# Fitting an antibody to a DUF5405 protein

The target is a DUF5405 domain-containing protein from Bacteroidota.

Target sequence: MEYNGQQNSVVIDRWKTEHGSVYAIKTEKKDIFYVRSPKIQEIEAYQPLLQQSKFITYNIGLFKTCYLGGAPVPNDEATLKSIATQMMKTVEVVVSEVEKL

Starting antibody Fv: VH: EVQLVESGAEVKKPGSSVKVSCKASGYTFTSHVTHWVRQAPGQGLEWMGGILPGRDRIYYAQKFQGRVTITADESTSTAYMELSSLRSEDTAVYYCAREIKYTPYGMDVWGQGTTVTVSS VL: QSALTQPASVSGSLGQSVTISCTGTSSDDGDNYVFSWYQQHPGKAPNLMIYETNRASGVSNRFSGSKSGNTASLTISGLQAEDEADYYCSSLYSATTWVFGGGTKLTVL

The two are predicted to dock like this:
Amino acid sequence: MEYNGQQNSVVIDRWKTEHGSVYAIKTEKKDIFYVRSPKIQEIEAYQPLLQQSKFITYNIGLFKTCYLGGAPVPNDEATLKSIATQMMKTVEVVVSEVEKL
Amino acid sequence: EVQLVESGAEVKKPGSSVKVSCKASGYTFTSHVTHWVRQAPGQGLEWMGGILPGRDRIYYAQKFQGRVTITADESTSTAYMELSSLRSEDTAVYYCAREIKYTPYGMDVWGQGTTVTVSS
Amino acid sequence: QSALTQPASVSGSLGQSVTISCTGTSSDDGDNYVFSWYQQHPGKAPNLMIYETNRASGVSNRFSGSKSGNTASLTISGLQAEDEADYYCSSLYSATTWVFGGGTKLTVL
Repeated sequence: MEYNGQQNSVVIDRWKTEHGSVYAIKTEKKDIFYVRSPKIQEIEAYQPLLQQSKFITYNIGLFKTCYLGGAPVPNDEATLKSIATQMMKTVEVVVSEVEKL
Repeated sequence: EVQLVESGAEVKKPGSSVKVSCKASGYTFTSHVTHWVRQAPGQGLEWMGGILPGRDRIYYAQKFQGRVTITADESTSTAYMELSSLRSEDTAVYYCAREIKYTPYGMDVWGQGTTVTVSS
Repeated sequence: QSALTQPASVSGSLGQSVTISCTGTSSDDGDNYVFSWYQQHPGKAPNLMIYETNRASGVSNRFSGSKSGNTASLTISGLQAEDEADYYCSSLYSATTWVFGGGTKLTVL
């Protein structure tokens, strides 16, 4: 099954070399977005938004910061919100599991 | 205006080194890989290496590993390529080129080229 | 020897179309290649024409790129005198390295 924005394996390997972990976010519309893990400094820079309960703005900011390529970043706010939320569920699952230890 | 402006032509003796500069303007220098590509007289293009400034990502073609050093100065938005132990075969035009920030990748902006002549 | 093979030369008449091929040495599909095409006139820097199947900014729609397996093709339709130049394909070769094809001299008859 082919996704809009699907990247060649050589590109994905380059991103893994440059950034470590690379994640693919696939949508029902057959778009694919690639992101890296956020760095601790980037998470800390967005912390004031969480303190203000601006969770969607926080998620979108981190998504745009971590976006590597794939389908173009959407202008549609509902789509962008969904993609950014999906990225943060992936990051939160990894971080939450570590903290539960 | 997006531009890459390279340093002037050089005439060098065998065994010496050359350092070519490439000043970027009109874009965020640290967001794009800057490549070095050379072309010997009557020959094709040959990739030498590249740098993503500020991220300590420096890439070298295996042929030039050990002889080429690529660096960047973020404060002046300038990339550098230094080639050591020069031989007559290193006579070429040396280009810098900007890589597109997002996929699909390609080299979308080129410097004017720096002619390096190696002769005794 | 380059990992990307191009014909040394191609020719075509004014108003006709020509296609320049660029073939990788791997028998894998195109998953290992990110092709781009450059035009170079004598004494000038190369100019990006096509990256994968996209035209670069300001490039005439007479230029198109396609990809099938390990082969990229540059097609120039409605040939004009100024199209006479050297054409290079390139690809991201490994995770961090690039390679250029040997170049193709296009002659417009």

The site centres on a mostly helical stretch from Gln7 to His19, flanked by loops carrying Arg36 and Lys39, and Tyr67 to Gly69. Antibody residues take the prefix H: for heavy or L: for light and are numbered sequentially along each chain; target residues have no prefix.

Every structure and effect on binding described here comes from computation, not experiment. Each mutant is built from the best design so far, the incumbent, and compared with it.

## CDR-H2 and the end of the helix

The first mutant puts tyrosine in place of H:Arg57, which rests against Glu18 and hydrogen-bonds to its backbone. In the prediction, the change seems to do nothing, so the incumbent stays. The ring still meets Glu18, and new hydrogen bonds from H:Arg55 to that backbone and His19 may offset the lost one.

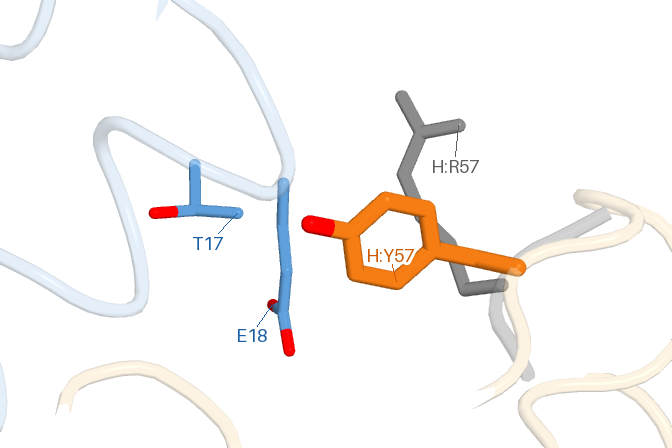
Tyrosine in place of H:Arg57 near Thr17 and Glu18, with the old side chain gray, the new one orange and target residues blue. In every panel, a dashed line is a polar contact in that particular model; only those that persist from model to model count as bonds in the text.

Next comes phenylalanine in place of H:Arg55, whose positive charge sits close to Arg36 and Lys39. The change helps predicted binding and is kept. The ring lies against His19, Arg36 and Lys39, while H:Leu52 gains contact with Glu18. Trading charge repulsion for packing probably explains the gain.

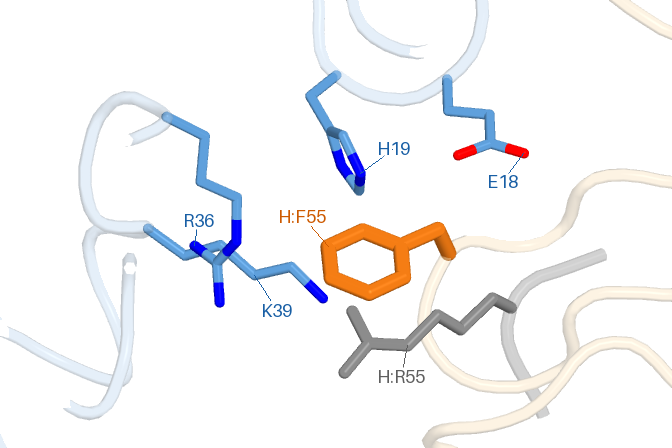
Phenylalanine in place of H:Arg55, near His19, Arg36 and Lys39.

## Along the helix

One mutant pairs asparagine in place of H:Arg57, now bonded to the backbones of Thr17 and Glu18, with tyrosine in place of L:Asn32, which grazes Ser9 and Val10. Computed scoring places it far below the incumbent. It yields no reliable binding geometry, so contacts cannot say which edit is responsible.

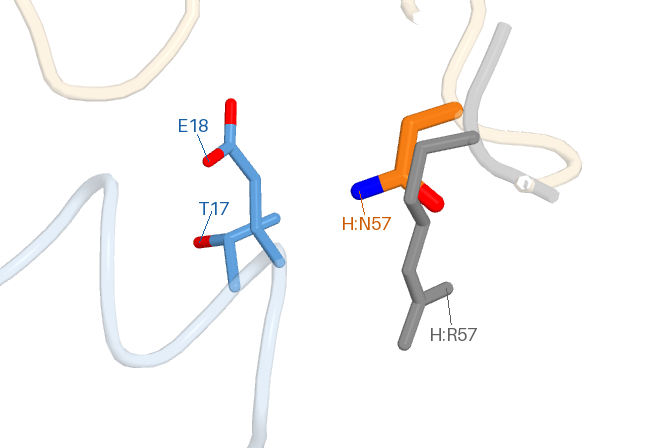
Asparagine in place of H:Arg57, near Thr17 and Glu18.

Glutamate goes in place of L:Ala95, a small residue tucked against Asp13 and Arg14. Here the edit sharply lowers predicted binding and is dropped. The complex cannot be modelled with confidence, but a longer, acidic side chain could crowd the helix and repel Asp13.

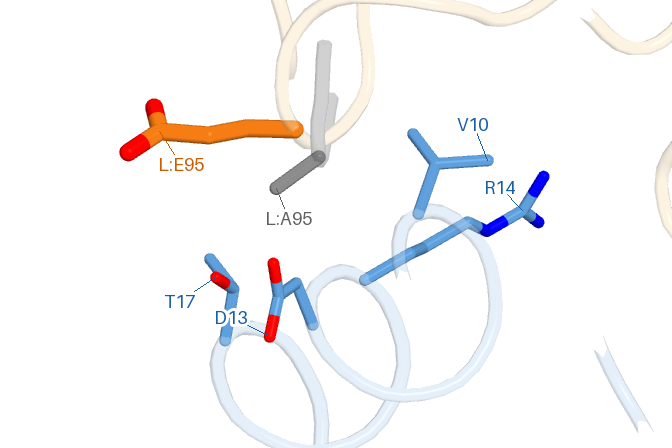
Glutamate in place of L:Ala95, laid onto the earlier pose near Asp13 and Arg14.

## The basic patch and the CDR3 loops

Tyrosine in place of H:Phe55, which contacts His19, Arg36 and Lys39, comes with proline in place of H:Thr103, which hydrogen-bonds to Gln7 and touches Val11 and Trp15. The pair seems to help in the model, and both carry forward. Tyrosine adds a hydrogen bond to Arg36, while proline rests on Gln7 and Trp15 without threonine's bond. Proline may stiffen CDR-H3, but this mutant cannot separate the two contributions.

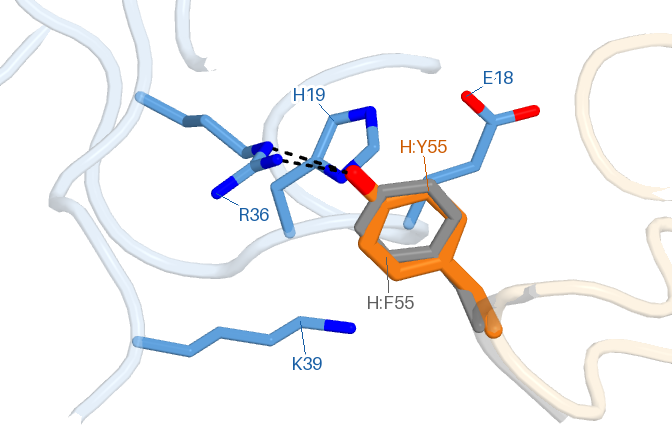
Tyrosine in place of H:Phe55, near His19, Arg36 and Lys39.

Another mutant has histidine in place of H:Tyr55, the partner of Arg36, and tyrosine in place of L:Leu92, which nestles against Val10, Val11 and Arg14. The combination is predicted to hurt binding badly, and the incumbent stands. No dependable structure emerges, though crowding at L:92 is one possible cause.

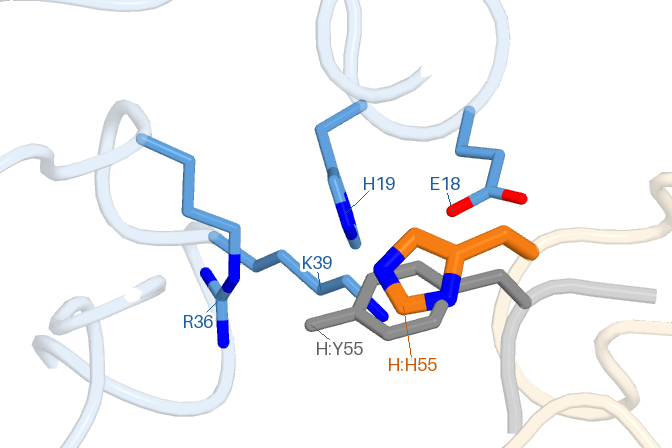
Histidine in place of H:Tyr55, near His19, Arg36 and Lys39.

Asparagine in place of that same H:Tyr55 is joined by methionine in place of L:Trp98, which only brushes Arg14. Computed scoring puts the pair above the incumbent, which it replaces. Asparagine hydrogen-bonds to His19, Lys39 and the Glu18 backbone, while methionine makes no lasting target contact. The light chain loses some packing on Val11 and Thr17. A neutral polar group may also suit the basic patch, although neither edit is tested alone.

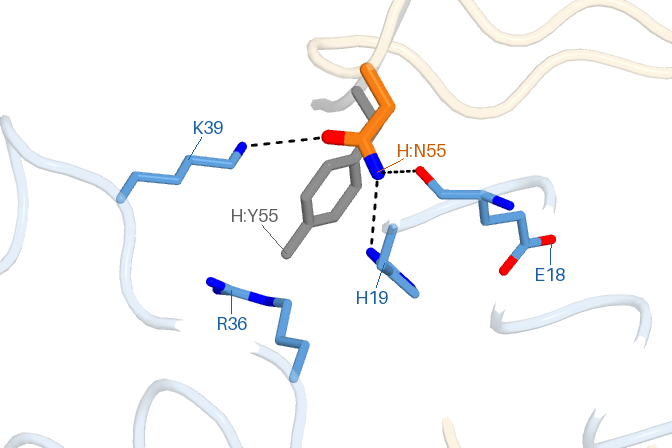
Asparagine in place of H:Tyr55, near Glu18, His19 and Lys39.

## The light chain around Val10

Tyrosine goes in place of L:Leu92, now touching Val10 and Arg14, alongside phenylalanine in place of L:Tyr93, which has no consistent target contact. Here the edits greatly lower expected binding and are discarded. L:Tyr92 hydrogen-bonds to Arg14, but L:Asp31 loses contacts with Asn8 and the Ser9 backbone, and H:Asn55 loses its bond to Lys39. The larger ring may push the helix out of position.

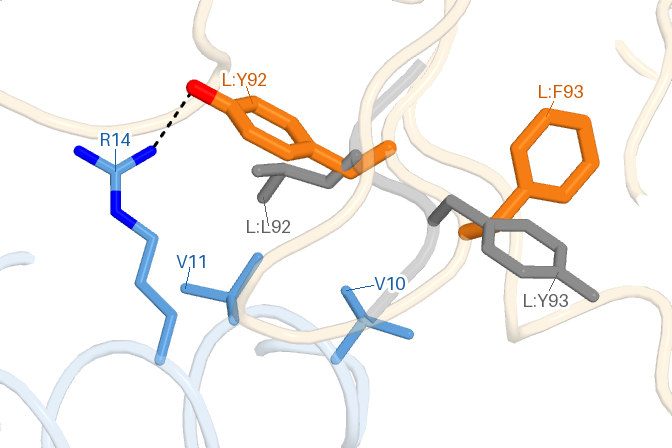
Tyrosine in place of L:Leu92 and phenylalanine in place of L:Tyr93, near Val10, Val11 and Arg14.

Tryptophan in place of the same L:Leu92 comes with histidine in place of L:Val34, which skims Asn8, Val10 and Val11. The pair seems to hurt predicted binding severely and is not kept. There is no trustworthy pose to inspect, but the result fits limited room at L:92.

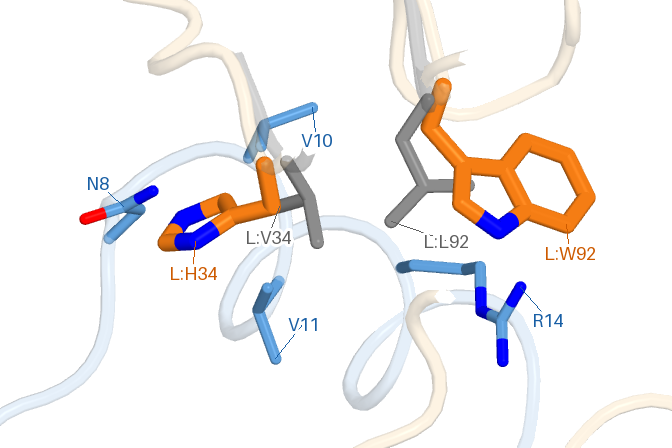
Tryptophan in place of L:Leu92 and histidine in place of L:Val34, laid onto the earlier pose near Asn8, Val10, Val11 and Arg14.

## The edges of the site

Glutamine goes in place of H:Tyr102, which lies against Tyr67 and Leu68. The change hurts modelled binding greatly, so tyrosine stays. Glutamine reaches Tyr67 and Gly69 but gives up Leu68. A flexible amide is probably a poor substitute for a broad ring on this hydrophobic surface.

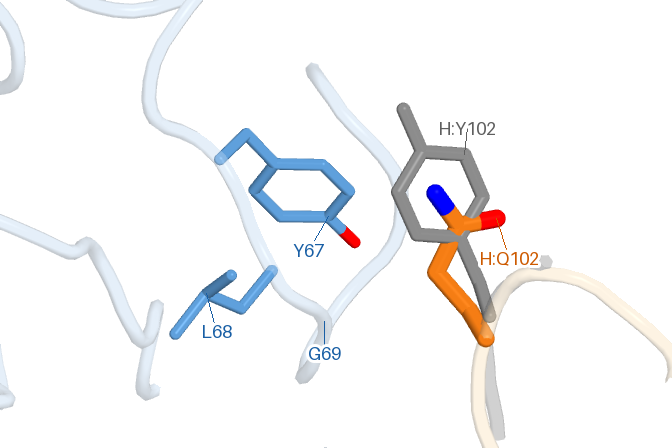
Glutamine in place of H:Tyr102, near Tyr67, Leu68 and Gly69.

Tyrosine in place of L:Asp31, which touches Asn8 and hydrogen-bonds to Ser9, is paired with lysine in place of L:Ala95, which meets Asp13. Computed scoring places this mutant below the incumbent. Tyrosine finds no stable partner, and lysine only grazes Val10 and Arg14. Losing the Ser9 bonds and the close fit at Asp13 could both contribute.

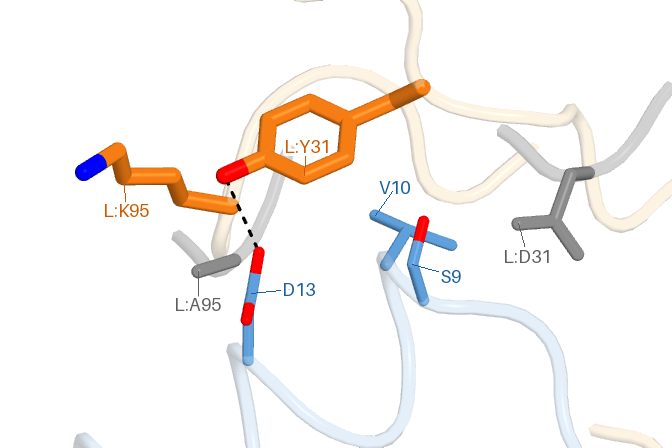
Tyrosine in place of L:Asp31 and lysine in place of L:Ala95 near Ser9, Val10 and Asp13, with the old binder laid onto the new pose.

## The heavy chain around Glu18 and Trp15

Phenylalanine goes in place of H:Asn55, which bonds to Glu18, His19 and Lys39, and lysine in place of H:Arg57, which touches Glu18 and bonds to the Thr17 backbone. Here the edits raise predicted binding, and both are kept. The ring covers His19, Arg36 and Lys39, lysine lies along Thr17 and Glu18, and H:Tyr59 gains contact with Arg14. The combined packing apparently outweighs the lost hydrogen bonds.

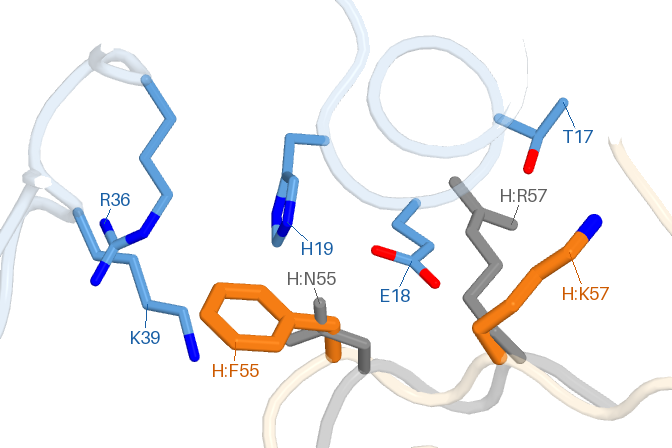
Phenylalanine in place of H:Asn55 and lysine in place of H:Arg57, near Thr17, Glu18, His19, Arg36 and Lys39.

Next is arginine in place of H:Tyr105, which leans on Arg14 and hydrogen-bonds to Trp15. The change seems to hurt in the prediction and is dropped. Arginine forms a salt bridge with Glu18 but brings positive charge close to Arg14. That repulsion and the lost Trp15 bond probably cost more than the bridge returns.

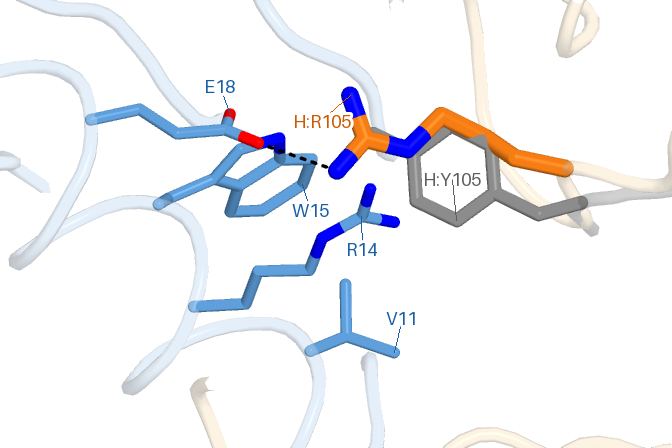
Arginine in place of H:Tyr105, near Arg14, Trp15 and Glu18.

Phenylalanine in place of the same H:Tyr105 accompanies alanine in place of H:Tyr102, the partner of Tyr67 and Leu68. The pair hurts computed binding heavily, leaving the incumbent unchanged. Alanine scarcely reaches Leu68, and phenylalanine touches Val11 and Trp15 without a hydrogen bond. The missing ring at H:102 is a likely cause, given the glutamine result, but the lost H:105 hydroxyl may matter too.

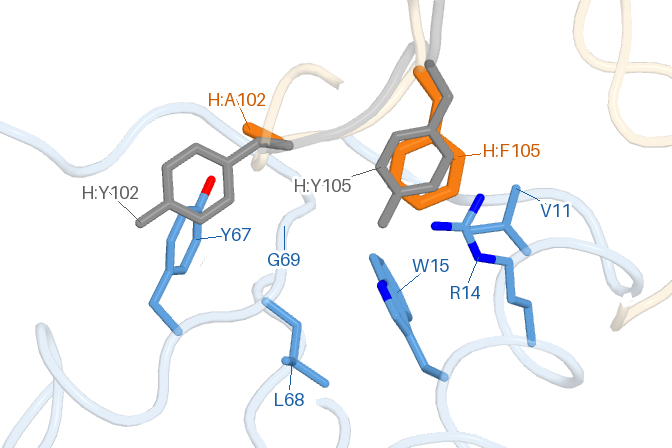
Phenylalanine in place of H:Tyr105 and alanine in place of H:Tyr102, near Val11, Trp15, Tyr67 and Leu68.

## The basic patch and CDR-L1

Tyrosine in place of H:Phe55, which sits against His19, Arg36 and Lys39, now appears alone. Computed scoring places it below the incumbent. It hydrogen-bonds to Arg36 but no longer packs against it, and H:Tyr59 loses contact with Arg14, so the hydroxyl may disturb the fit. This hints that H:Pro103 drove the earlier joint gain, although the surrounding sequence has changed since.

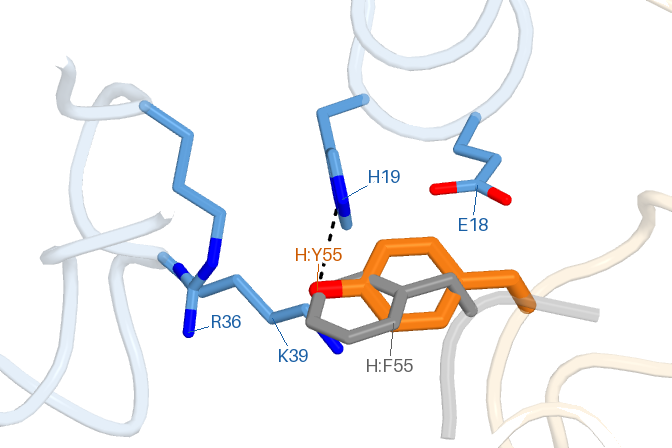
Tyrosine in place of H:Phe55, near His19, Arg36 and Lys39.

Tyrosine in place of H:Phe55 is then combined with tyrosine in place of L:Asp31, which touches Asn8 and bonds to the side chain and backbone of Ser9. Here the edits lower expected binding, and neither is kept. H:Tyr55 retains the ring contacts and bonds to Arg36, while L:Tyr31 lies over Ser9, Val10 and Asp13, bonding to Asp13. These contacts may not repay the lost Ser9 bonds, though the heavy-chain edit is already unfavourable alone.

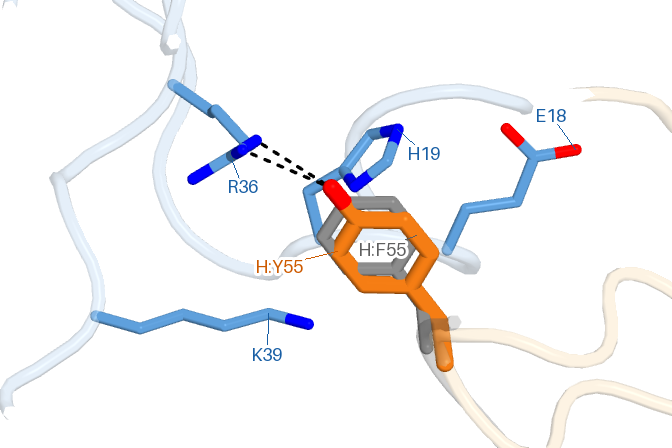
Tyrosine in place of H:Phe55, near Glu18, His19, Arg36 and Lys39.

## The whole interface

The best design carries H:Phe55, H:Lys57, H:Pro103 and L:Met98. It is predicted to bind far better than the start, with a confidently modelled interface.

Final sequence: VH: EVQLVESGAEVKKPGSSVKVSCKASGYTFTSHVTHWVRQAPGQGLEWMGGILPGFDKIYYAQKFQGRVTITADESTSTAYMELSSLRSEDTAVYYCAREIKYPPYGMDVWGQGTTVTVSS VL: QSALTQPASVSGSLGQSVTISCTGTSSDDGDNYVFSWYQQHPGKAPNLMIYETNRASGVSNRFSGSKSGNTASLTISGLQAEDEADYYCSSLYSATTMVFGGGTKLTVL

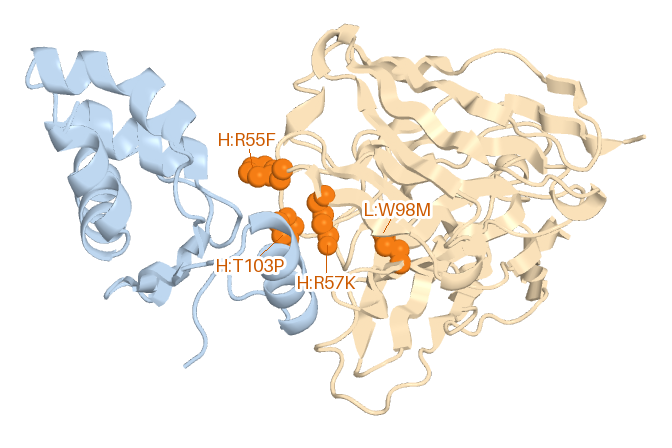
The final complex, with the target pale blue, the binder pale orange and side chains that differ from the start as orange spheres.

The predictions favour an uncharged residue at H:55, facing His19, Arg36 and Lys39. Phenylalanine beats both arginine and tyrosine in single edits, and asparagine also features in a gain. They favour tyrosine at H:102 to cover Tyr67 and Leu68, and at H:105 to meet Arg14 and bond to Trp15. H:57 accepts several large side chains against Glu18, and proline fits at H:103 beside Gln7 and Trp15. The salt bridge from H:Glu99 to Arg14 and the hydrogen bond from H:Tyr59 to Glu18 appear in both the starting and final models, but no edit tests them.

On the light chain, the predictions favour compact residues: aspartate at L:31 to hydrogen-bond with Ser9, leucine at L:92 against Val10 and Arg14, and alanine at L:95 beside Asp13. They disfavour arginine at H:55 or H:105, where it meets positive target residues, and glutamate at L:95. Aromatic rings at L:31 and L:92 also fare poorly, though only paired edits test them. Across this site, a new hydrogen bond or salt bridge is no guarantee of better predicted binding when it displaces an existing close fit.